Reading the interface of a minibinder against chloramphenicol resistance protein

The binder covers a mixed surface of chloramphenicol resistance protein, where helices offer leucine and valine side chains and the surrounding helices and loops carry arginines and aspartates. The binder has 74 residues and three helices. All structures and effects here are computed by a predictive model, and none is measured.

Target sequence: MKPVAVVLHGPTSAGKSSLARALQQRSDVPTFHVSLDAFVCMSRRRDMRSDEELNQALRLHLLNLESTLMRIAASHFEIVLDLVLRDPAALDECIAALSPRRTFVIGVTCPLEILEQRERARPDRGEGMARSQFGHPAYSRPYALRIDTSTCTPEEGARRIRAHVDAQRG

Starting binder: SRARRLRNELMERAYSGEASDEEIAKALYEVMNEYDDAIEEIRASGDPALAEELEEAESDLFFLENVVIFFEPH

The predicted pose of the binder on its target:
Amino acid sequence: MKPVAVVLHGPTSAGKSSLARALQQRSDVPTFHVSLDAFVCMSRRRDMRSDEELNQALRLHLLNLESTLMRIAASHFEIVLDLVLRDPAALDECIAALSPRRTFVIGVTCPLEILEQRERARPDRGEGMARSQFGHPAYSRPYALRIDTSTCTPEEGARRIRAHVDAQRG
Amino acid sequence: SRARRLRNELMERAYSGEASDEEIAKALYEVMNEYDDAIEEIRASGDPALAEELEEAESDLFFLENVVIFFEPH
Repeated sequence: MKPVAVVLHGPTSAGKSSLARALQQRSDVPTFHVSLDAFVCMSRRRDMRSDEELNQALRLHLLNLESTLMRIAASHFEIVLDLVLRDPAALDECIAALSPRRTFVIGVTCPLEILEQRERARPDRGEGMARSQFGHPAYSRPYALRIDTSTCTPEEGARRIRAHVDAQRG
Repeated sequence: SRARRLRNELMERAYSGEASDEEIAKALYEVMNEYDDAIEEIRASGDPALAEELEEAESDLFFLENVVIFFEPH
């Protein structure tokens, strides 16, 4: 069967990384879990000196992410891409980098109260992040499937996504 | 505006390197929520005299939303 890509798109604290790891572990084919976070970690925020320099660094991270996706997508490995991106043009470019591979874009969300609760349980994150992202227009795209992480475990969500993908392959 | 002043002061502290990543991240989300509140208030007013202020606030928030990943723990 031809390899696919799964894009998990949604706000911070919605459970995307846990769901991505569950999908990766469930796959019968070796699978790369790719995230923008992994690229951003190549730079240090404390070294940045201006808004322009931050924007330039972000652009490079996105370009490197796109190039990496293109290279992996040319292989036989499957891909799970974990994105919080609110900029629709940047998101579309990431999805396009996976072409011509069949790609399923999955919306990942949960109720605001749960997002805030998860946020408070993570002391290394600032308060108010969930509130700033909830209901953002970027997350109202026509997704292949929507997963409400308040109604399932990561393993259950991964099973639902895998079943959907397998049904569409064929 | 108040949100823009707070945003500028916070980013100056971030670029100086004096504040920790955690301190900046916490304050950044508070500023973003100040922008959300200001934008909602302007939109609810329906006042066309505030159109430029609305556009500036939306642009400022868009920037913060794009770069916040640099301030989150890794």

Each step makes one replacement in the running best, which at first is the starting binder.

Q: Binder F71, in helix 3, rests against target R45 and L54. What happens to predicted affinity when F71Q is introduced?

A: Predicted affinity falls sharply, and the variant cannot be placed reliably on the target. A polar glutamine is probably a poor substitute for a ring that covers leucine and the hydrocarbon stem of arginine. F71 stays.

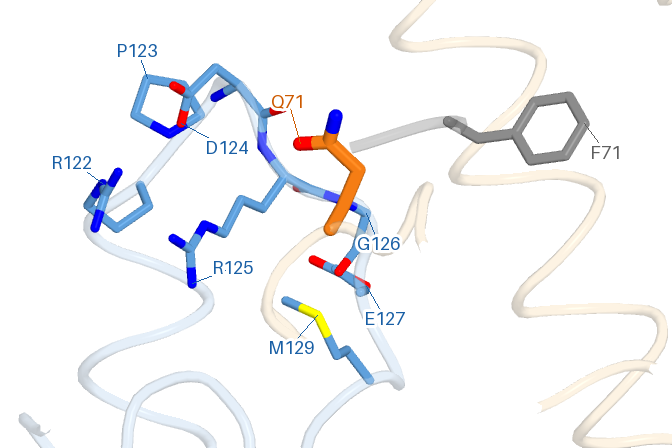
F71Q laid onto the earlier pose, with target R122 to E127 and M129; in close-ups the old side chain is gray, the new one orange and the target blue. Only one of the repeated predictions is pictured each time, with dashes for its possible hydrogen bonds; the description keeps to bonds found in a majority of the models.

Q: Binder E65, in helix 3, lies against target R86 and H136, hydrogen bonding to R86 through its backbone and also to H136. Real talk, is E65I bad news for predicted binding?

A: Yes, predicted binding suffers badly, and no trustworthy pose emerges. Isoleucine has no side-chain group to hydrogen bond with histidine and no negative charge to complement arginine, which may explain the loss.

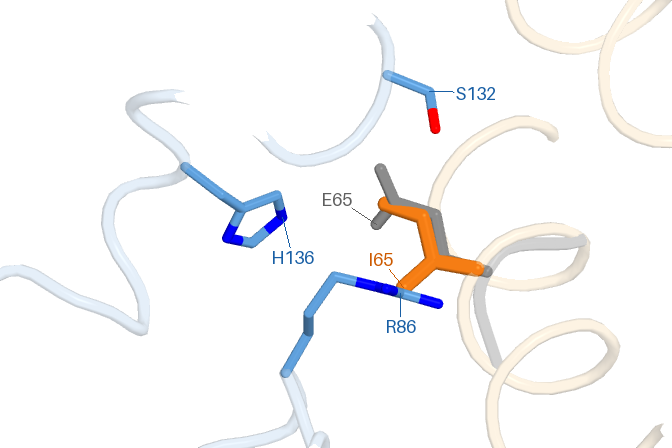
E65I laid onto the earlier pose, with target R86, S132 and H136.

Q: Binder F63, also in helix 3, touches target D51 and N55. Is the F63W variant predicted to bind less well than the running best?

A: Yes, weaker binding is predicted. The model is unsure where this variant sits, so the idea that the larger ring crowds the site is only a guess. F63 is retained.

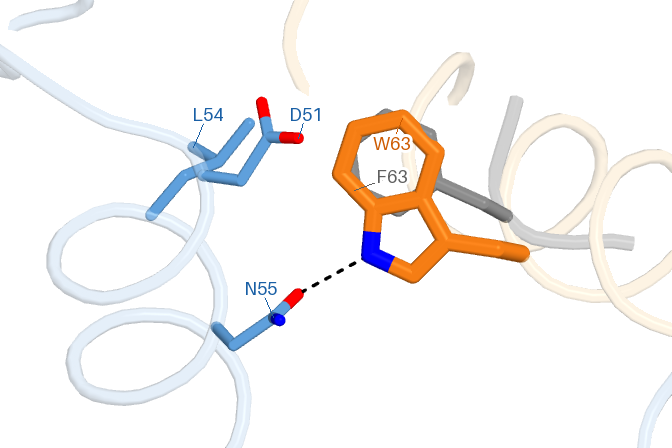
F63W with target D51, L54 and N55.

Q: Binder D36, in helix 2, only grazes target S132. How does modelled affinity respond to D36N?

A: Modelled affinity rises, and D36N joins the running best. The asparagine also just grazes S132, so the contacts do not explain the gain. Removing a negative charge beside binder D37 might help.

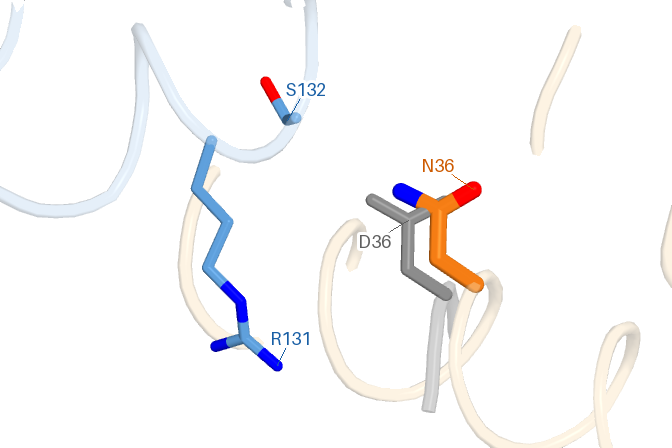
D36N with target R131 and S132.

Q: Binder E65 still meets target R86 and hydrogen bonds to H136. Is E65T bad news for computed binding?

A: Yes, the prediction is much worse. Threonine keeps the backbone hydrogen bond and contact with R86 but loses the bond to H136. Elsewhere, binder K26 leaves target G126 and binder N66 leaves target L58. Both threonine and isoleucine are short, branched and uncharged, suggesting that glutamate's reach and charge matter here.

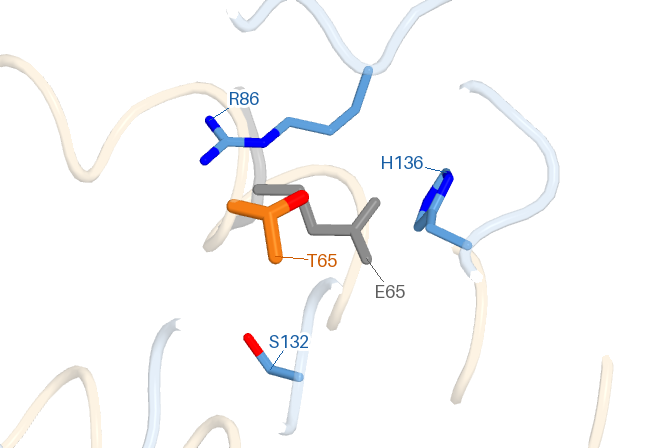
E65T with target R86, S132 and H136.

Q: Binder H74, the C-terminal residue, sits against target C41. Would H74N be expected to bind less well than the running best?

A: Yes, weaker binding is expected. Asparagine hardly reaches C41, and the design falls behind even though binder D21 gains a salt bridge to target R46. The smaller side chain probably covers too little surface.

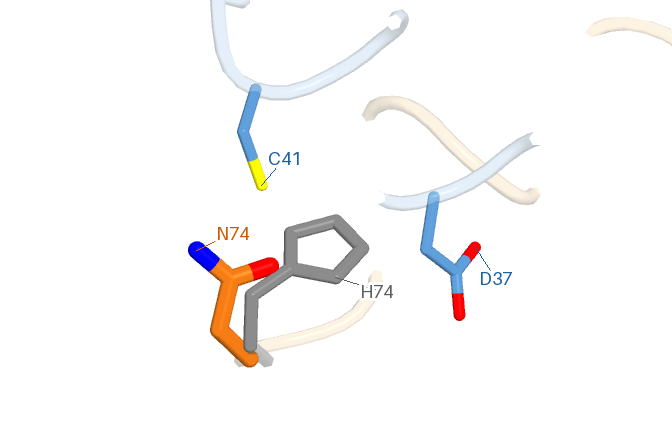
H74N with target D37 and C41.

Q: With binder H74 still against target C41, what happens to predicted affinity when H74R is introduced?

A: It holds steady. Arginine keeps the C41 contact and also lies along target D37, forming a salt bridge with it. Together with the asparagine result, this suggests that reaching C41 counts for more than adding a charge pair. The running best keeps H74.

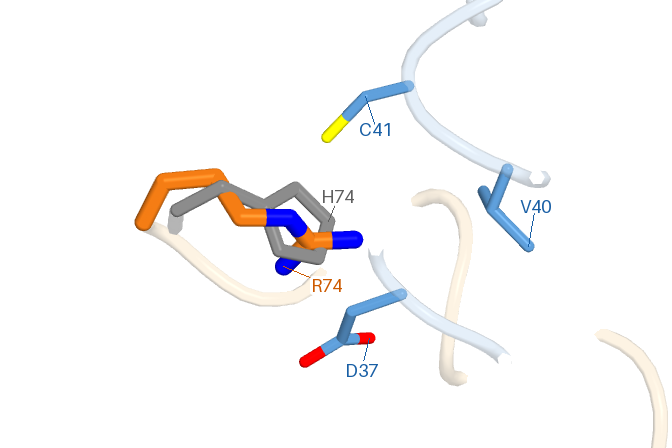
H74R with target D37, V40 and C41.

Q: Binder E22, in helix 2, brushes target P123 and D124. Honestly, is E22W bad news for modelled binding?

A: No, the prediction is neutral. Tryptophan settles against target D124 and R125 and hydrogen bonds to the D124 backbone. Contacts with this loop may earn too little to offset the cost of holding a large ring there. E22 remains.

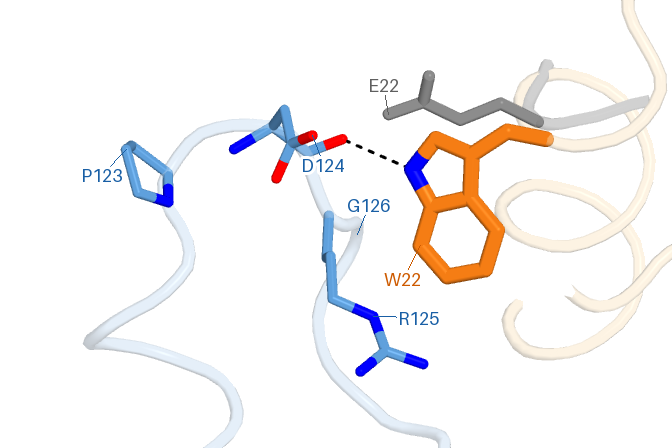
E22W with target P123, D124, R125 and G126.

Q: Binder K26, in helix 2, leans on target G126. Is K26L predicted to bind less well than the running best?

A: Yes, a weaker interaction is predicted. Leucine still touches G126, and binder D21 gains the salt bridge to target R46, but binder N33 loses its hydrogen bond to the target G128 backbone. Lysine may suit this polar loop better and help keep helix 2 aligned, so it stays.

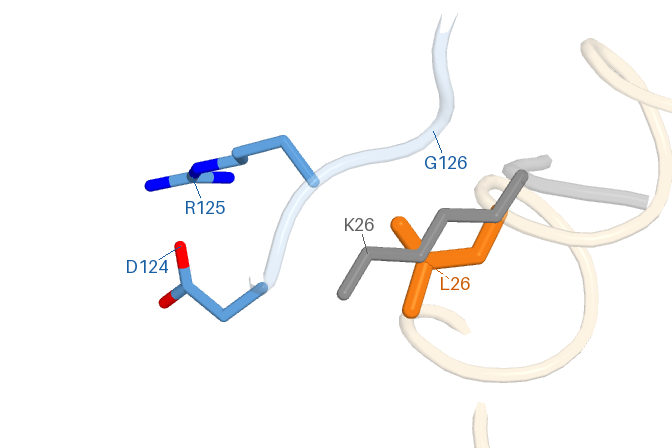
K26L with target D124, R125 and G126.

Q: Binder I69, in helix 3, nestles against target L36, D37 and V40. What does I69L do to computed affinity?

A: Computed affinity drops steeply. Leucine makes only glancing contact with target L36, V40, L58 and V84. Binder Y15 also loses touch with target L54, K26 with target G126, and N33 loses its bond to the target G128 backbone. Leucine has the same atoms as isoleucine but branches farther from the backbone, so the likely problem is shape, with a poor local fit unsettling the wider interface.

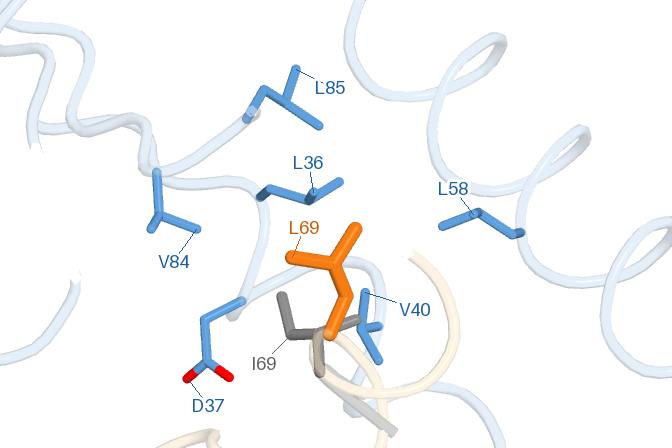
I69L with target L36, D37, V40, L58, V84 and L85.

Q: Binder R7, in helix 1, forms a salt bridge with target D51. Real talk, is R7Y bad news for predicted binding?

A: Yes, predicted binding suffers heavily, and the model finds no dependable placement. Tyrosine cannot supply the positive charge that pairs with aspartate, which is the likely cause. R7 is kept.

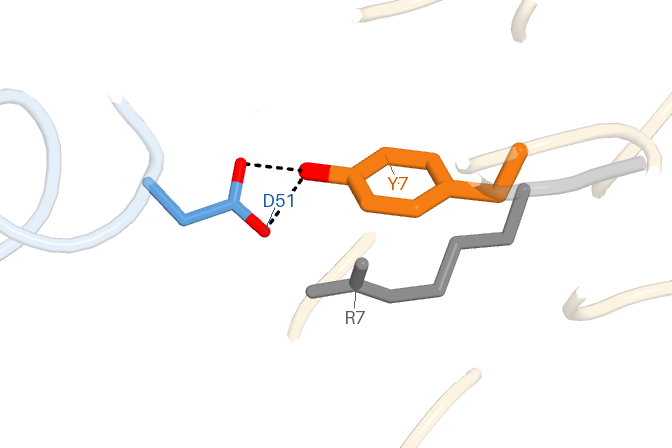
R7Y with target D51.

Q: Binder G17, in the loop after helix 1, hydrogen bonds through its backbone to target R46. Would G17N be expected to bind less well than the running best?

A: No; better binding is expected, and G17N is carried forward alongside D36N. Asparagine keeps the backbone bond, lies against R46, and adds hydrogen bonds to target R45 and the R46 backbone. Binder D21 also gains its salt bridge to R46. An amide both donates and accepts hydrogen bonds, and asparagine tolerates many backbone shapes favored by glycine, so it plausibly adds contacts without straining the loop.

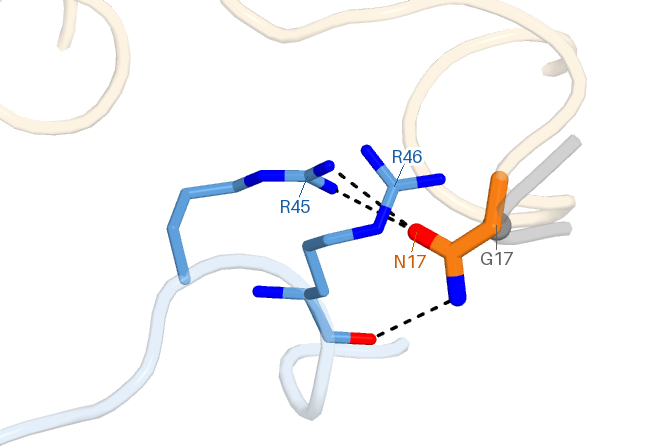
G17N with target R45 and R46.

Q: Binder N66, in helix 3, touches target L58. What happens to predicted affinity with N66S?

A: It stays about level. Serine only skims L58, while binder K26 picks up contact with target R125. The L58 contact at this position seems to contribute little, and the running best keeps N66.

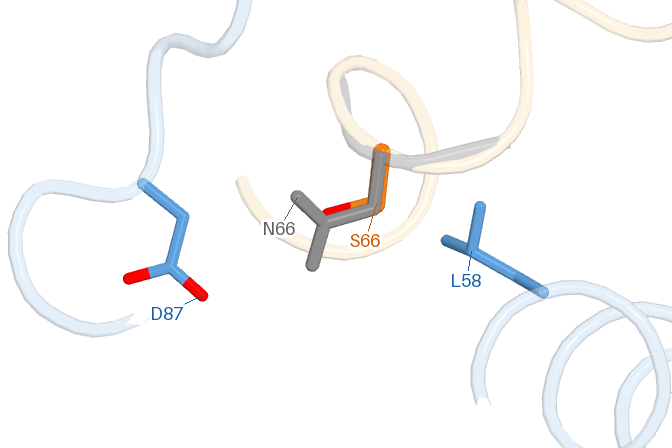
N66S with target L58 and D87.

Q: Binder S20, in the loop before helix 2, makes faint contact with target R46. Is S20N bad news for computed binding?

A: No, it is neutral news in the model. Asparagine touches R46 just as faintly, so the position probably lies too far out for this swap to matter. S20 stays.

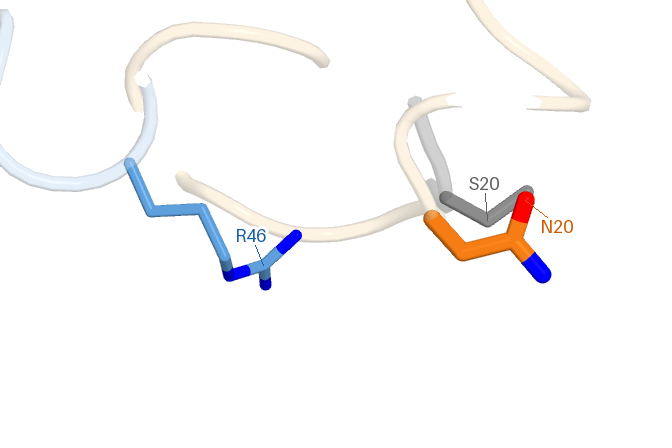
S20N with target R46.

Q: Binder N17 hydrogen bonds to target R45 and R46 and rests against R46. Is N17E predicted to bind less well than the running best?

A: Yes, far weaker binding is predicted. Despite its opposite charge, glutamate scarcely touches R46, and the hydrogen bonds at this position disappear. The salt bridges from binder D21 to target R46 and binder D37 to target R131 go too, as does contact between binder E22 and target D124. Since glycine and asparagine both hold the backbone bond, loop geometry probably matters more here than charge.

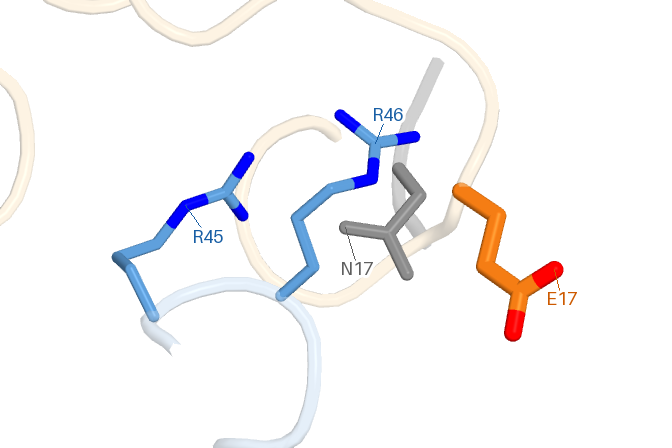
N17E with target R45 and R46.

The best design overall carries D36N and G17N. It is predicted to bind far better than the starting binder, with a confidently modelled interface.

Final binder: SRARRLRNELMERAYSNEASDEEIAKALYEVMNEYNDAIEEIRASGDPALAEELEEAESDLFFLENVVIFFEPH

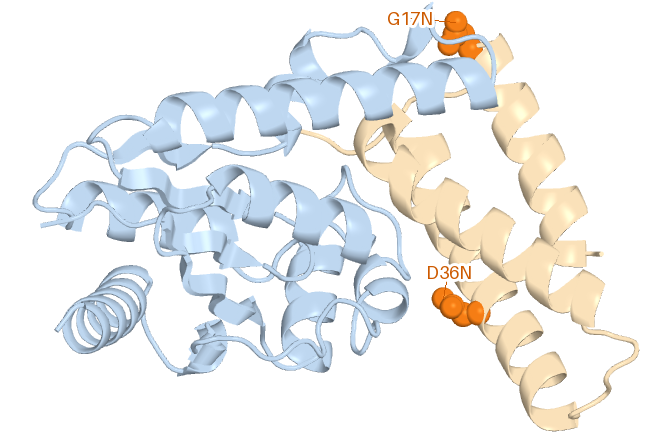
The whole final complex, with the target pale blue, the binder pale orange and the side chains that differ from the start as orange spheres.

The predictions favor a closely fitted hydrophobic center on helix 3: isoleucine at binder 69 against target L36 and V40, and phenylalanine at 71 against target R45 and L54 and at 63 against target D51 and N55. Binder F70 and Y15 also make broad contacts, though neither is tested.

Around that center, they favor binder R7 for target D51, E65 for target R86 and H136, K26 beside target G126, and a side chain at 74 long enough to reach target C41. Asparagine is preferred at binder 17, facing target R45 and R46, and at 36, for less obvious reasons. Binder positions 20, 22 and 66 tolerate the replacements tried without a predicted gain.

The predictions argue against changing the shape or polarity of the central side chains, removing the charges at binder 7, 26 or 65, and putting glutamate at 17 simply because arginines are near.